Nanobody variants against a pentapeptide repeat-containing protein

Target, a pentapeptide repeat-containing protein: MDTDTVRHIDDPLYEKLRSENMAAFNAAKAKQSQLPSFAHGDFRGLDLRGMDAQGLDLSHAYFRGADLRGIDFSDTQMEGASIAGAKISGCFFPHHLHADEIVISLNHGTRMRYSTRK

Starting nanobody, numbered sequentially along the chain: QWQLVESGGGLVQAGGSLRLSCTASGFTVRDYIMGWYRQTAGNEREWVALILRSGRTIYADSVKGRFTISRDNAKNTVYLQMNSLKPEDTAVYYCTAERFGRGYEAEIYWGQGTPVTVSS

A model of the two together, with the target as the first chain:
């Protein structure tokens, strides 16, 4: 099961996401020149609306059942992330992430793979 | 009038092979994510194999290396080649067509299903 590969993240910035305090997360993120990686992180079931996702590493992260509506992920590392059952209306996704990958992850929880087109 | 018609199911001994076919009418398989799901007794339907519009394929871990999905756009048909079959593969197999609907909700269209029984 995907839960066996979930990374425990011990970082105050991540704790703000876990508490669903997006105003505090965004303010703290804006003050940091170097961001921690949230790769393989657990975001399942969270309400993340309003998150400033630019520059974050969310590769291989788990978003099952999360509310992602309206988030701009266009400058976010998301390869390998899974979004089964998430709410994604109004999202922008990275350009390398083909629409078919998003659909199948939404439906089946597959890990989204970036396009290799030239 | 949209249709997905599966064929090729049946009874097969463990270790054997079976090839399922799914012919579409009313739409062009090239324009959809085509796939196969299965439903075992007492369980929800689960995806097995998908072929994306680009031709890229994706498999559930339980069938990876044993099953192969392919698409023949000229015949408007999708195939599932099932090798090294196990009793655990016994299920009703459904052909599917998937895409985004309005509002970014995923839409899945289903065939009637074709039963596969793998005996030990």
């Amino acid at each position: 099961m995907d839960t066996d590969t979930v990374r425990h993240i011990d970082d105050p910035l991540y704790e703000k996401l876990r508490s669903e305090n997006m105003a505090a997360f965004n303010a703290a993120k804006a003050k940091q020149s170097q961001l921690p990686s949230f790769a393989h992180g657990d975001f399942r079931g969270l309400d993340l609306r309003g998150m400033d996702a630019q520059g974050l590493d969310l590769s291989h992260a788990y978003f099952r059942g999360a509310d992602l509506r309206g988030i701009d992920f266009s400058d976010t590392q998301m390869e390998g992330a899974s979004i089964a059952g998430a709410k994604i209306s109004g999202c922008f996704f990275p350009h390398h992430l083909h629409a078919d990958e998003i659909v199948i992850s939404l439906n089946h929880g597959t890990r989204m793979r970036y396009s290799t087109r030239k | 009038q949209w249709q997905l018609v599966e064929s090729g199911g049946g009874l097969v001994q463990a270790g054997g092979s079976l090839r399922l076919s799914c012919t579409a009418s009313g739409f062009t398989v090239r324009d959809y994510i085509m796939g196969w799901y299965r439903q075992t007794a007492g369980n929800e339907r689960e995806w097995v194999a998908l072929i994306l519009r680009s031709g890229r394929t994706i498999y559930a871990d339980s069938v990876k290396g044993r099953f192969t999905i392919s698409r023949d756009n000229a015949k408007n048909t999708v195939y599932l080649q099932m090798n090294s079959l196990k009793p655990e593969d016994t299920a009703v197999y459904y052909c599917t067509a998937e895409r985004f609907g309005r509002g970014y909700e995923a839409e899945i269209y289903w065939g009637q299903g074709t039963p596969v029984t793998v005996s030990s």

Every structure and outcome here is a computer prediction, and none has been confirmed by experiment.

1. What happens when the starting nanobody takes R56Y in CDR2, with F100L and A106V in CDR3? Prediction: a loss, so the starting design remains the parent, the best so far and the basis for the next design. The parent's Arg56 forms a salt bridge with target Glu101, although it also lies against the like-charged target Arg113. Its Phe100 rests on target Ala99 and Val103, and its Ala106 grazes target Val103 and Asn107. Tyrosine cannot keep the salt bridge, which is a plausible cost, but the variant is not placed reliably enough to read new contacts.

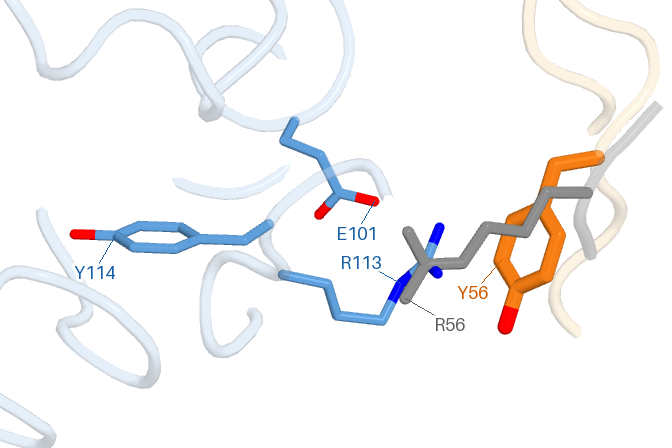
R56Y beside target Glu101, Arg113 and Tyr114, with the old side chain in gray, the new one in orange and target residues in blue. Here and below, any dashes link polar atoms that lie close in one sampled model; a bond that most other predictions lack is treated as absent in the text.

2. How does the parent respond to I33N, R56W and Y104V, one in each CDR? Prediction: a loss, and the parent is kept. Binder Ile33 lies against target Asp100 and Ile104, and binder Tyr104 against target Ile88. The substitutions make the first position polar, shrink the second and remove the charge that pairs with target Glu101. Any of these could matter, and the variant's position on the target is uncertain.

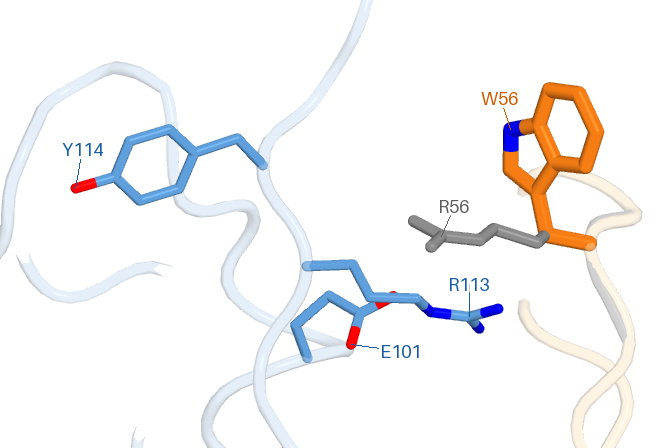
R56W near target Glu101, Arg113 and Tyr114, with the variant laid onto the parent's pose.

3. What does Y104P do alone in CDR3? Prediction: this single substitution brings a loss and is dropped. Proline removes the aromatic ring that meets target Ile88 and restricts the loop's backbone. Without a dependable model of the complex, lost packing cannot be told apart from a change in loop shape.

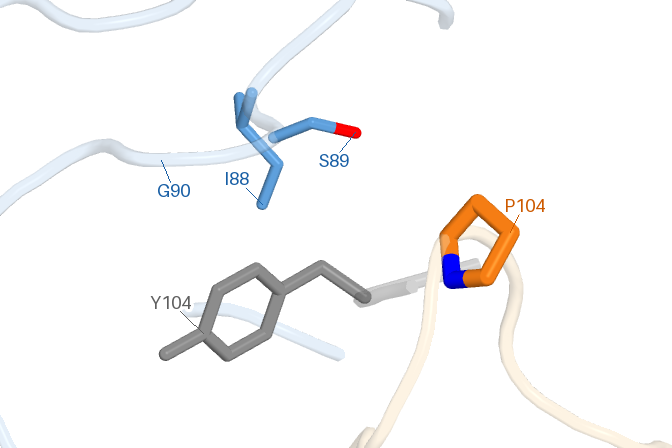
Y104P near target Ile88, Ser89 and Gly90, with the variant overlaid on the parent's pose.

4. What follows from F100L, A106V and I108T, all in CDR3? Prediction: a gain, and this design becomes the parent. Binder Leu100 covers target Ala99 and Val103 as phenylalanine did, while binder Val106 settles against target Val103, which alanine only brushed. Binder position 108 makes no lasting contact with either side chain. Elsewhere, binder Tyr104 picks up target Cys91, and binder Ile33 and Leu50 lose target Ile104. Fuller nonpolar packing around target Val103 may explain the gain, though no substitution is isolated. Design 1 shares two of these substitutions, which casts suspicion on its R56Y.

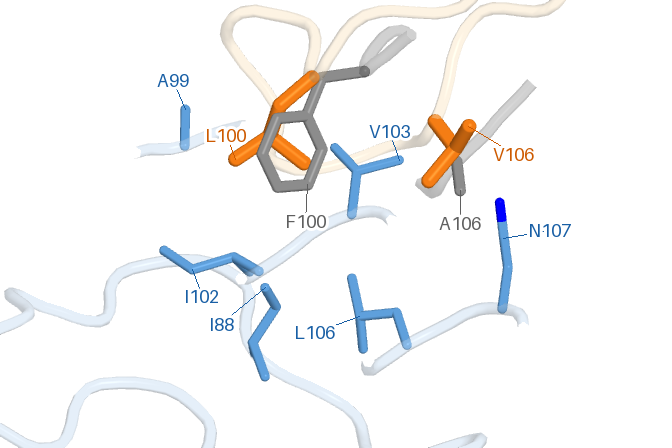
F100L and A106V among target Ile88, Ala99, Ile102, Val103, Leu106 and Asn107.

5. What if three CDR3 glutamates are replaced through E98T, E105Y and E107K? Prediction: the result is a loss, leaving design 4 as the parent. Binder Glu98 hydrogen bonds to target Asn107, whereas the other two glutamates have no steady partner on the target. The shorter threonine may fail to make that bond, or the shift in charge may disturb the loop. The modelled complex is too uncertain to decide.

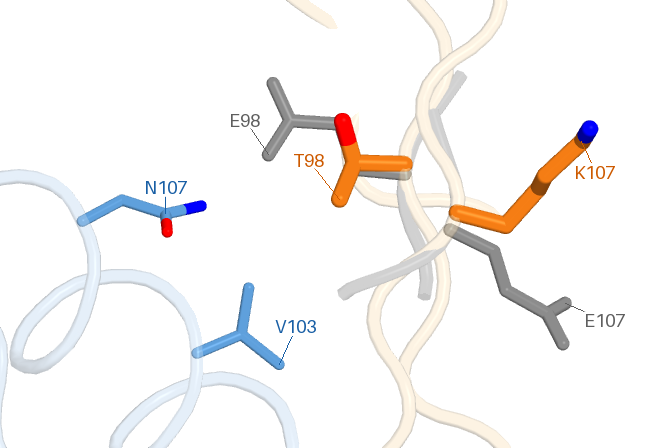
E98T and E107K, shown with target Val103 and Asn107.

6. How does R53K in CDR2 fare with L100V and Y104Q in CDR3? Prediction: a large loss, so none is retained. The parent's Arg53 holds target Asp100 through a salt bridge and a backbone hydrogen bond. Its Tyr104 lies along target Ile88, Ser89 and Cys91 and hydrogen bonds to the backbone of that cysteine. Lysine preserves the charge, but valine has less reach toward target Ala99 and Val103, and glutamine lacks the ring. Several contacts may suffer together, although no reliable pose shows which.

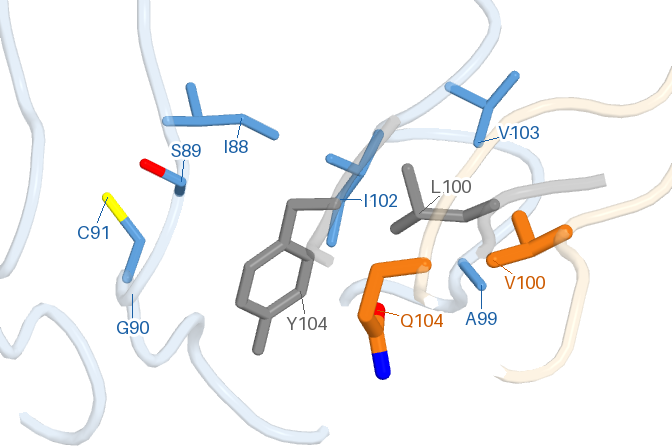
Y104Q and L100V with target Ile88 through Cys91, Ala99, Ile102 and Val103.

7. What is the effect of R53N and R56E in CDR2? Prediction: the pair gives a large loss, and the parent stands. The two binder arginines pair with target Asp100 and Glu101. Asparagine is neutral, and glutamate would put a negative charge beside target Glu101. The variant has no trustworthy placement, but the result suggests that matching these acids matters more than easing repulsion from target Arg113.

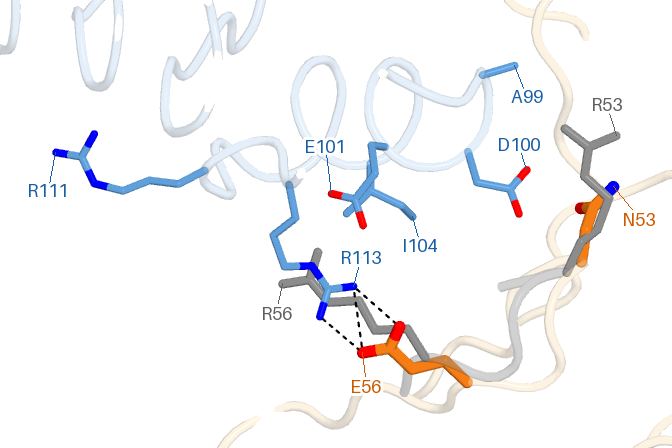
R56E and R53N with target Ala99, Asp100, Glu101, Ile104, Arg111 and Arg113.

8. What comes of I33N in CDR1 with E98W and G103S in CDR3? Prediction: a large loss, with no change of parent. Binder Ile33 touches target Asp100 and Val103, binder Glu98 bonds to target Asn107, and binder Gly103 just reaches target Ser89. Asparagine offers less nonpolar surface, tryptophan replaces a hydrogen-bonding acid with a bulky ring, and serine limits backbone freedom. All are possible causes, since the variant's binding mode is unresolved.

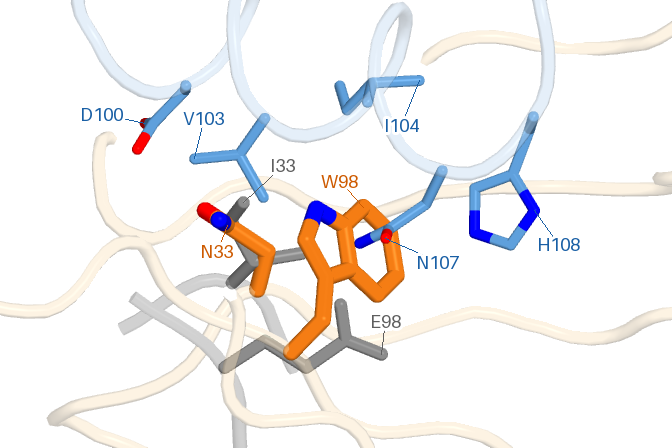
E98W and I33N near target Asp100, Val103, Ile104, Asn107 and His108.

9. Where do R56Q in CDR2 and Y104L in CDR3 leave the design? Prediction: it takes a large loss, and design 4 continues as the parent. Glutamine cannot form the salt bridge to target Glu101, and leucine has no hydroxyl to offer the backbone of target Cys91. Keeping one side chain polar and the other hydrophobic is apparently not enough, though the new contacts cannot be read with confidence.

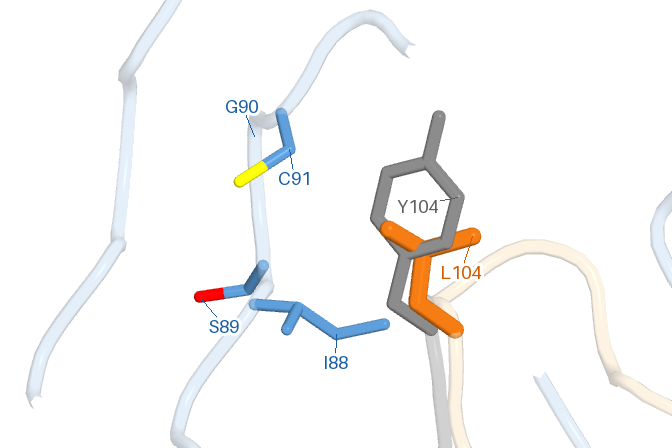
Y104L beside target Ile88, Ser89, Gly90 and Cys91.

10. What happens with two smaller side chains, L52T in CDR2 and Y104A in CDR3? Prediction: a gain, and both pass into the new parent. Binder Thr52 keeps target Asp100 but loses target Ile104, which binder Leu50 now touches. Binder Ala104 retains only target Ile88 from the tyrosine's contacts. However, binder Gly103 forms a backbone-to-backbone hydrogen bond with target Gly90, and binder Glu105 bonds to target Ser89. CDR3 seems to settle differently against this target loop, which may compensate for the missing ring.

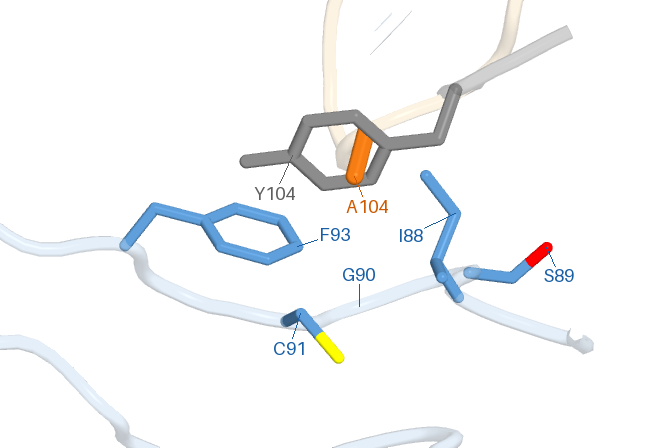
Y104A with target Ile88 through Cys91 and Phe93.

11. How does I33L in CDR1 combine with the reversals T52L and A104Y? Prediction: together they yield a gain, making this design the parent. Binder Leu33 meets target Val103 and Ile104, where isoleucine met Asp100 and Val103. Binder Leu52 spans target Asp100, Glu101 and Ile104, and binder Tyr104 reaches target Ile88, Cys91 and Phe93. The two hydrogen bonds acquired in design 10 disappear, but binder Tyr37 in the framework bonds to target His108, and binder Arg56 adds packing against target Glu101. Only I33L separates this design from design 4, so leucine appears to fit that position better.

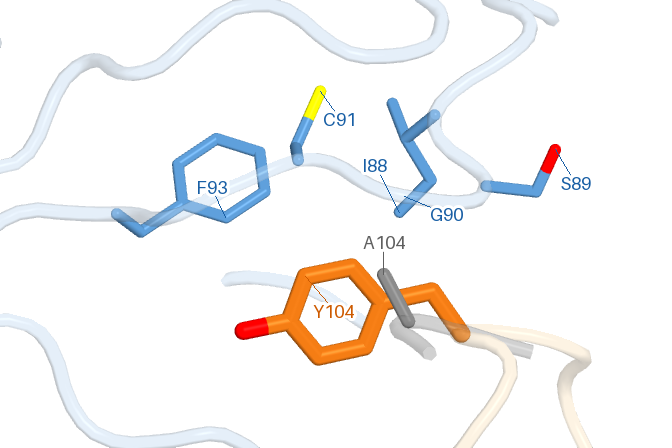
A104Y with target Ile88 through Cys91 and Phe93.

12. What does R53K in CDR2 do by itself? Prediction: a loss, so arginine stays. Binder Lys53 keeps the salt bridge, the backbone hydrogen bond and the packing with target Asp100. The contacts therefore do not explain the result, but positive charge alone does not reproduce what arginine provides.

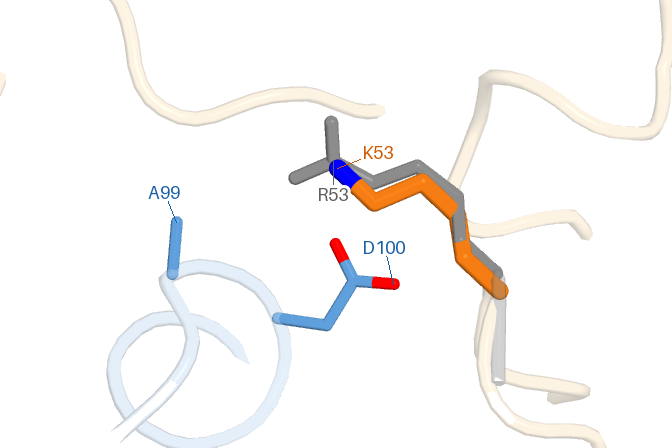
R53K beside target Ala99 and Asp100.

13. What results from L52F in CDR2 and Y104N in CDR3? Prediction: the combination is a loss and is set aside. Binder Phe52 still touches target Asp100 and Glu101 but misses target Ile104. Binder Asn104 contacts target Ile88 and bonds to its backbone, while giving up target Cys91 and Phe93. Binder Leu33 and Glu98 add contacts, but binder Arg53 and Arg56 lose packing against their acidic partners. Reduced coverage of the target's nonpolar side chains may outweigh the new hydrogen bond.

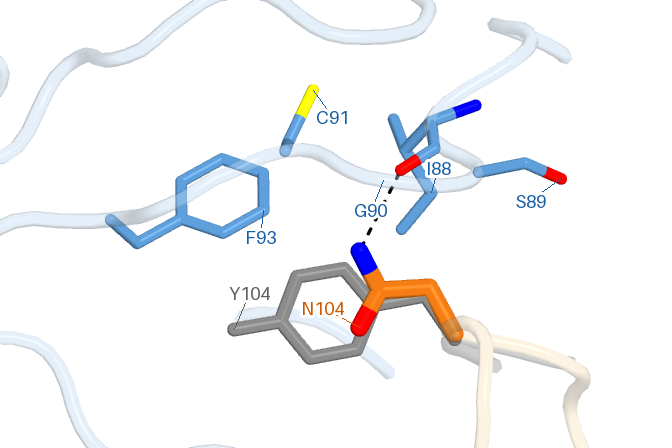
Y104N with target Ile88 through Cys91 and Phe93.

14. How does the isomer swap L100I in CDR3 affect the parent? Prediction: a gain, and the substitution is carried forward. Binder Leu100 touches target Ala99, Ile102 and Val103, whereas isoleucine touches Ala99, Asp100 and Val103. Binder Trp47 takes over from Tyr37 in bonding to target His108, binder Ile58 gains target Thr110, and binder Tyr104 gains target Ala99, while binder Leu33 loses target Val103. Because size and hydrophobicity hardly change, the benefit probably comes from shape and a small shift in how the nanobody sits.

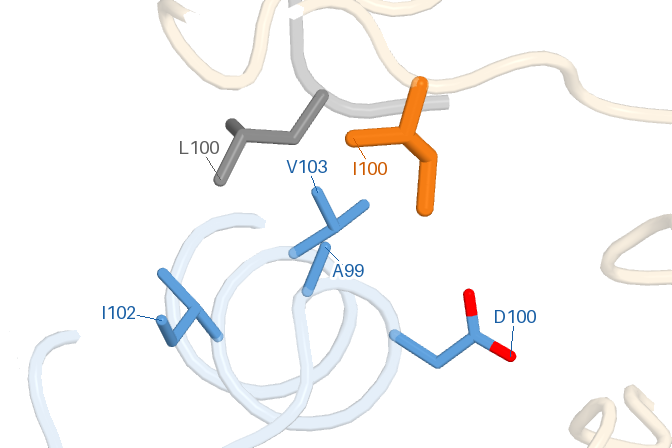
L100I among target Ala99, Asp100, Ile102 and Val103.

15. What do L33I, R56Y and Y104M do across the three CDRs? Prediction: they cause a large loss, and design 14 remains the parent. Its Leu33 rests on target Ile104, and its Arg56 bonds to the backbone of target Arg111 as well as pairing with target Glu101. Its Tyr104 sits among target Ile88, Phe93, Ala99, Ile102 and Val103. Losing both the charge and this well-surrounded ring is a likely cause, but the variant cannot be placed with any certainty.

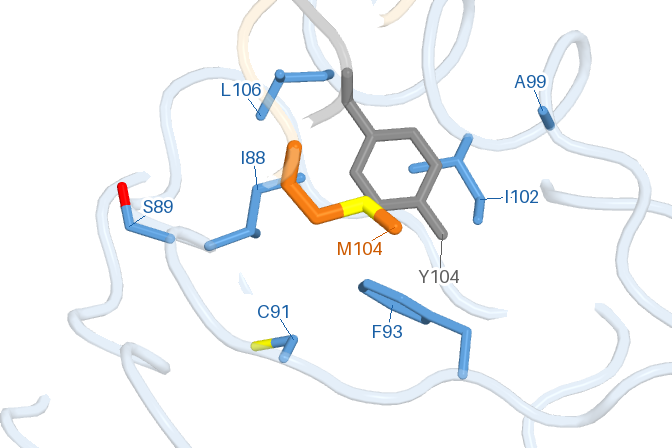
Y104M with target Ile88, Ser89, Cys91, Phe93, Ala99, Ile102 and Leu106.

16. What is the effect of Y104T alone in CDR3? Prediction: a large loss, so tyrosine is kept. Binder Thr104 touches target Ile88 and Leu106 but no longer reaches target Phe93, Ala99, Ile102 or Val103. It probably leaves this hydrophobic patch underfilled. Alanine is smaller still and is tolerated in design 10, but there it comes with a different parent, L52T and new loop hydrogen bonds.

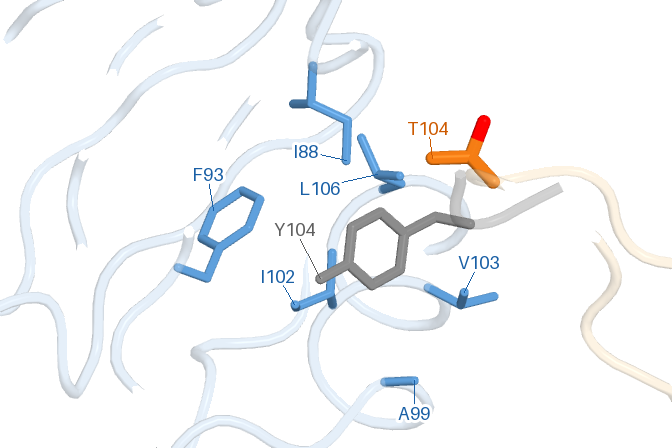
Y104T among target Ile88, Phe93, Ala99, Ile102, Val103 and Leu106.

Design 14 is the best overall, with a confidently modelled interface and a large predicted gain over the start. It carries I33L, F100I, A106V and I108T.

Final nanobody: QWQLVESGGGLVQAGGSLRLSCTASGFTVRDYLMGWYRQTAGNEREWVALILRSGRTIYADSVKGRFTISRDNAKNTVYLQMNSLKPEDTAVYYCTAERIGRGYEVETYWGQGTPVTVSS

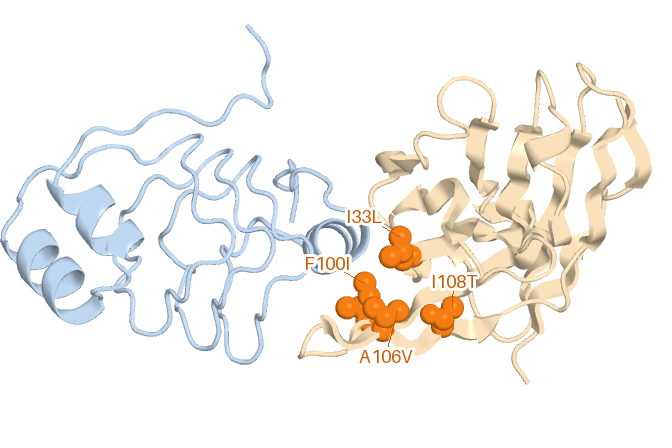
The whole final complex, with the target in pale blue, the binder in pale orange and the side chains that differ from the start as orange spheres.

The predictions favor a binder that meets both the acidic and the nonpolar parts of the target helix running from Ala99 to His108. Arginines at binder positions 53 and 56 pair with target Asp100 and Glu101. Aliphatic side chains cover the neighboring surface, with binder Leu33 and Leu52 on target Ile104, and binder Ile100 and Val106 on target Val103. Tyrosine at binder position 104 spans the patch between that helix and target Ile88 and Phe93. Binder Trp47 and Ile58 add contacts at target His108 and Thr110, although no design varies them.

The predictions disfavor lysine at binder position 53 and proline or threonine at 104. Every design that replaces binder Arg56 or Glu98, or puts asparagine at position 33, also shows a predicted loss, though always alongside other substitutions. The favored course is to keep the two arginines and the tyrosine, and to adjust the shape of the aliphatic side chains around them.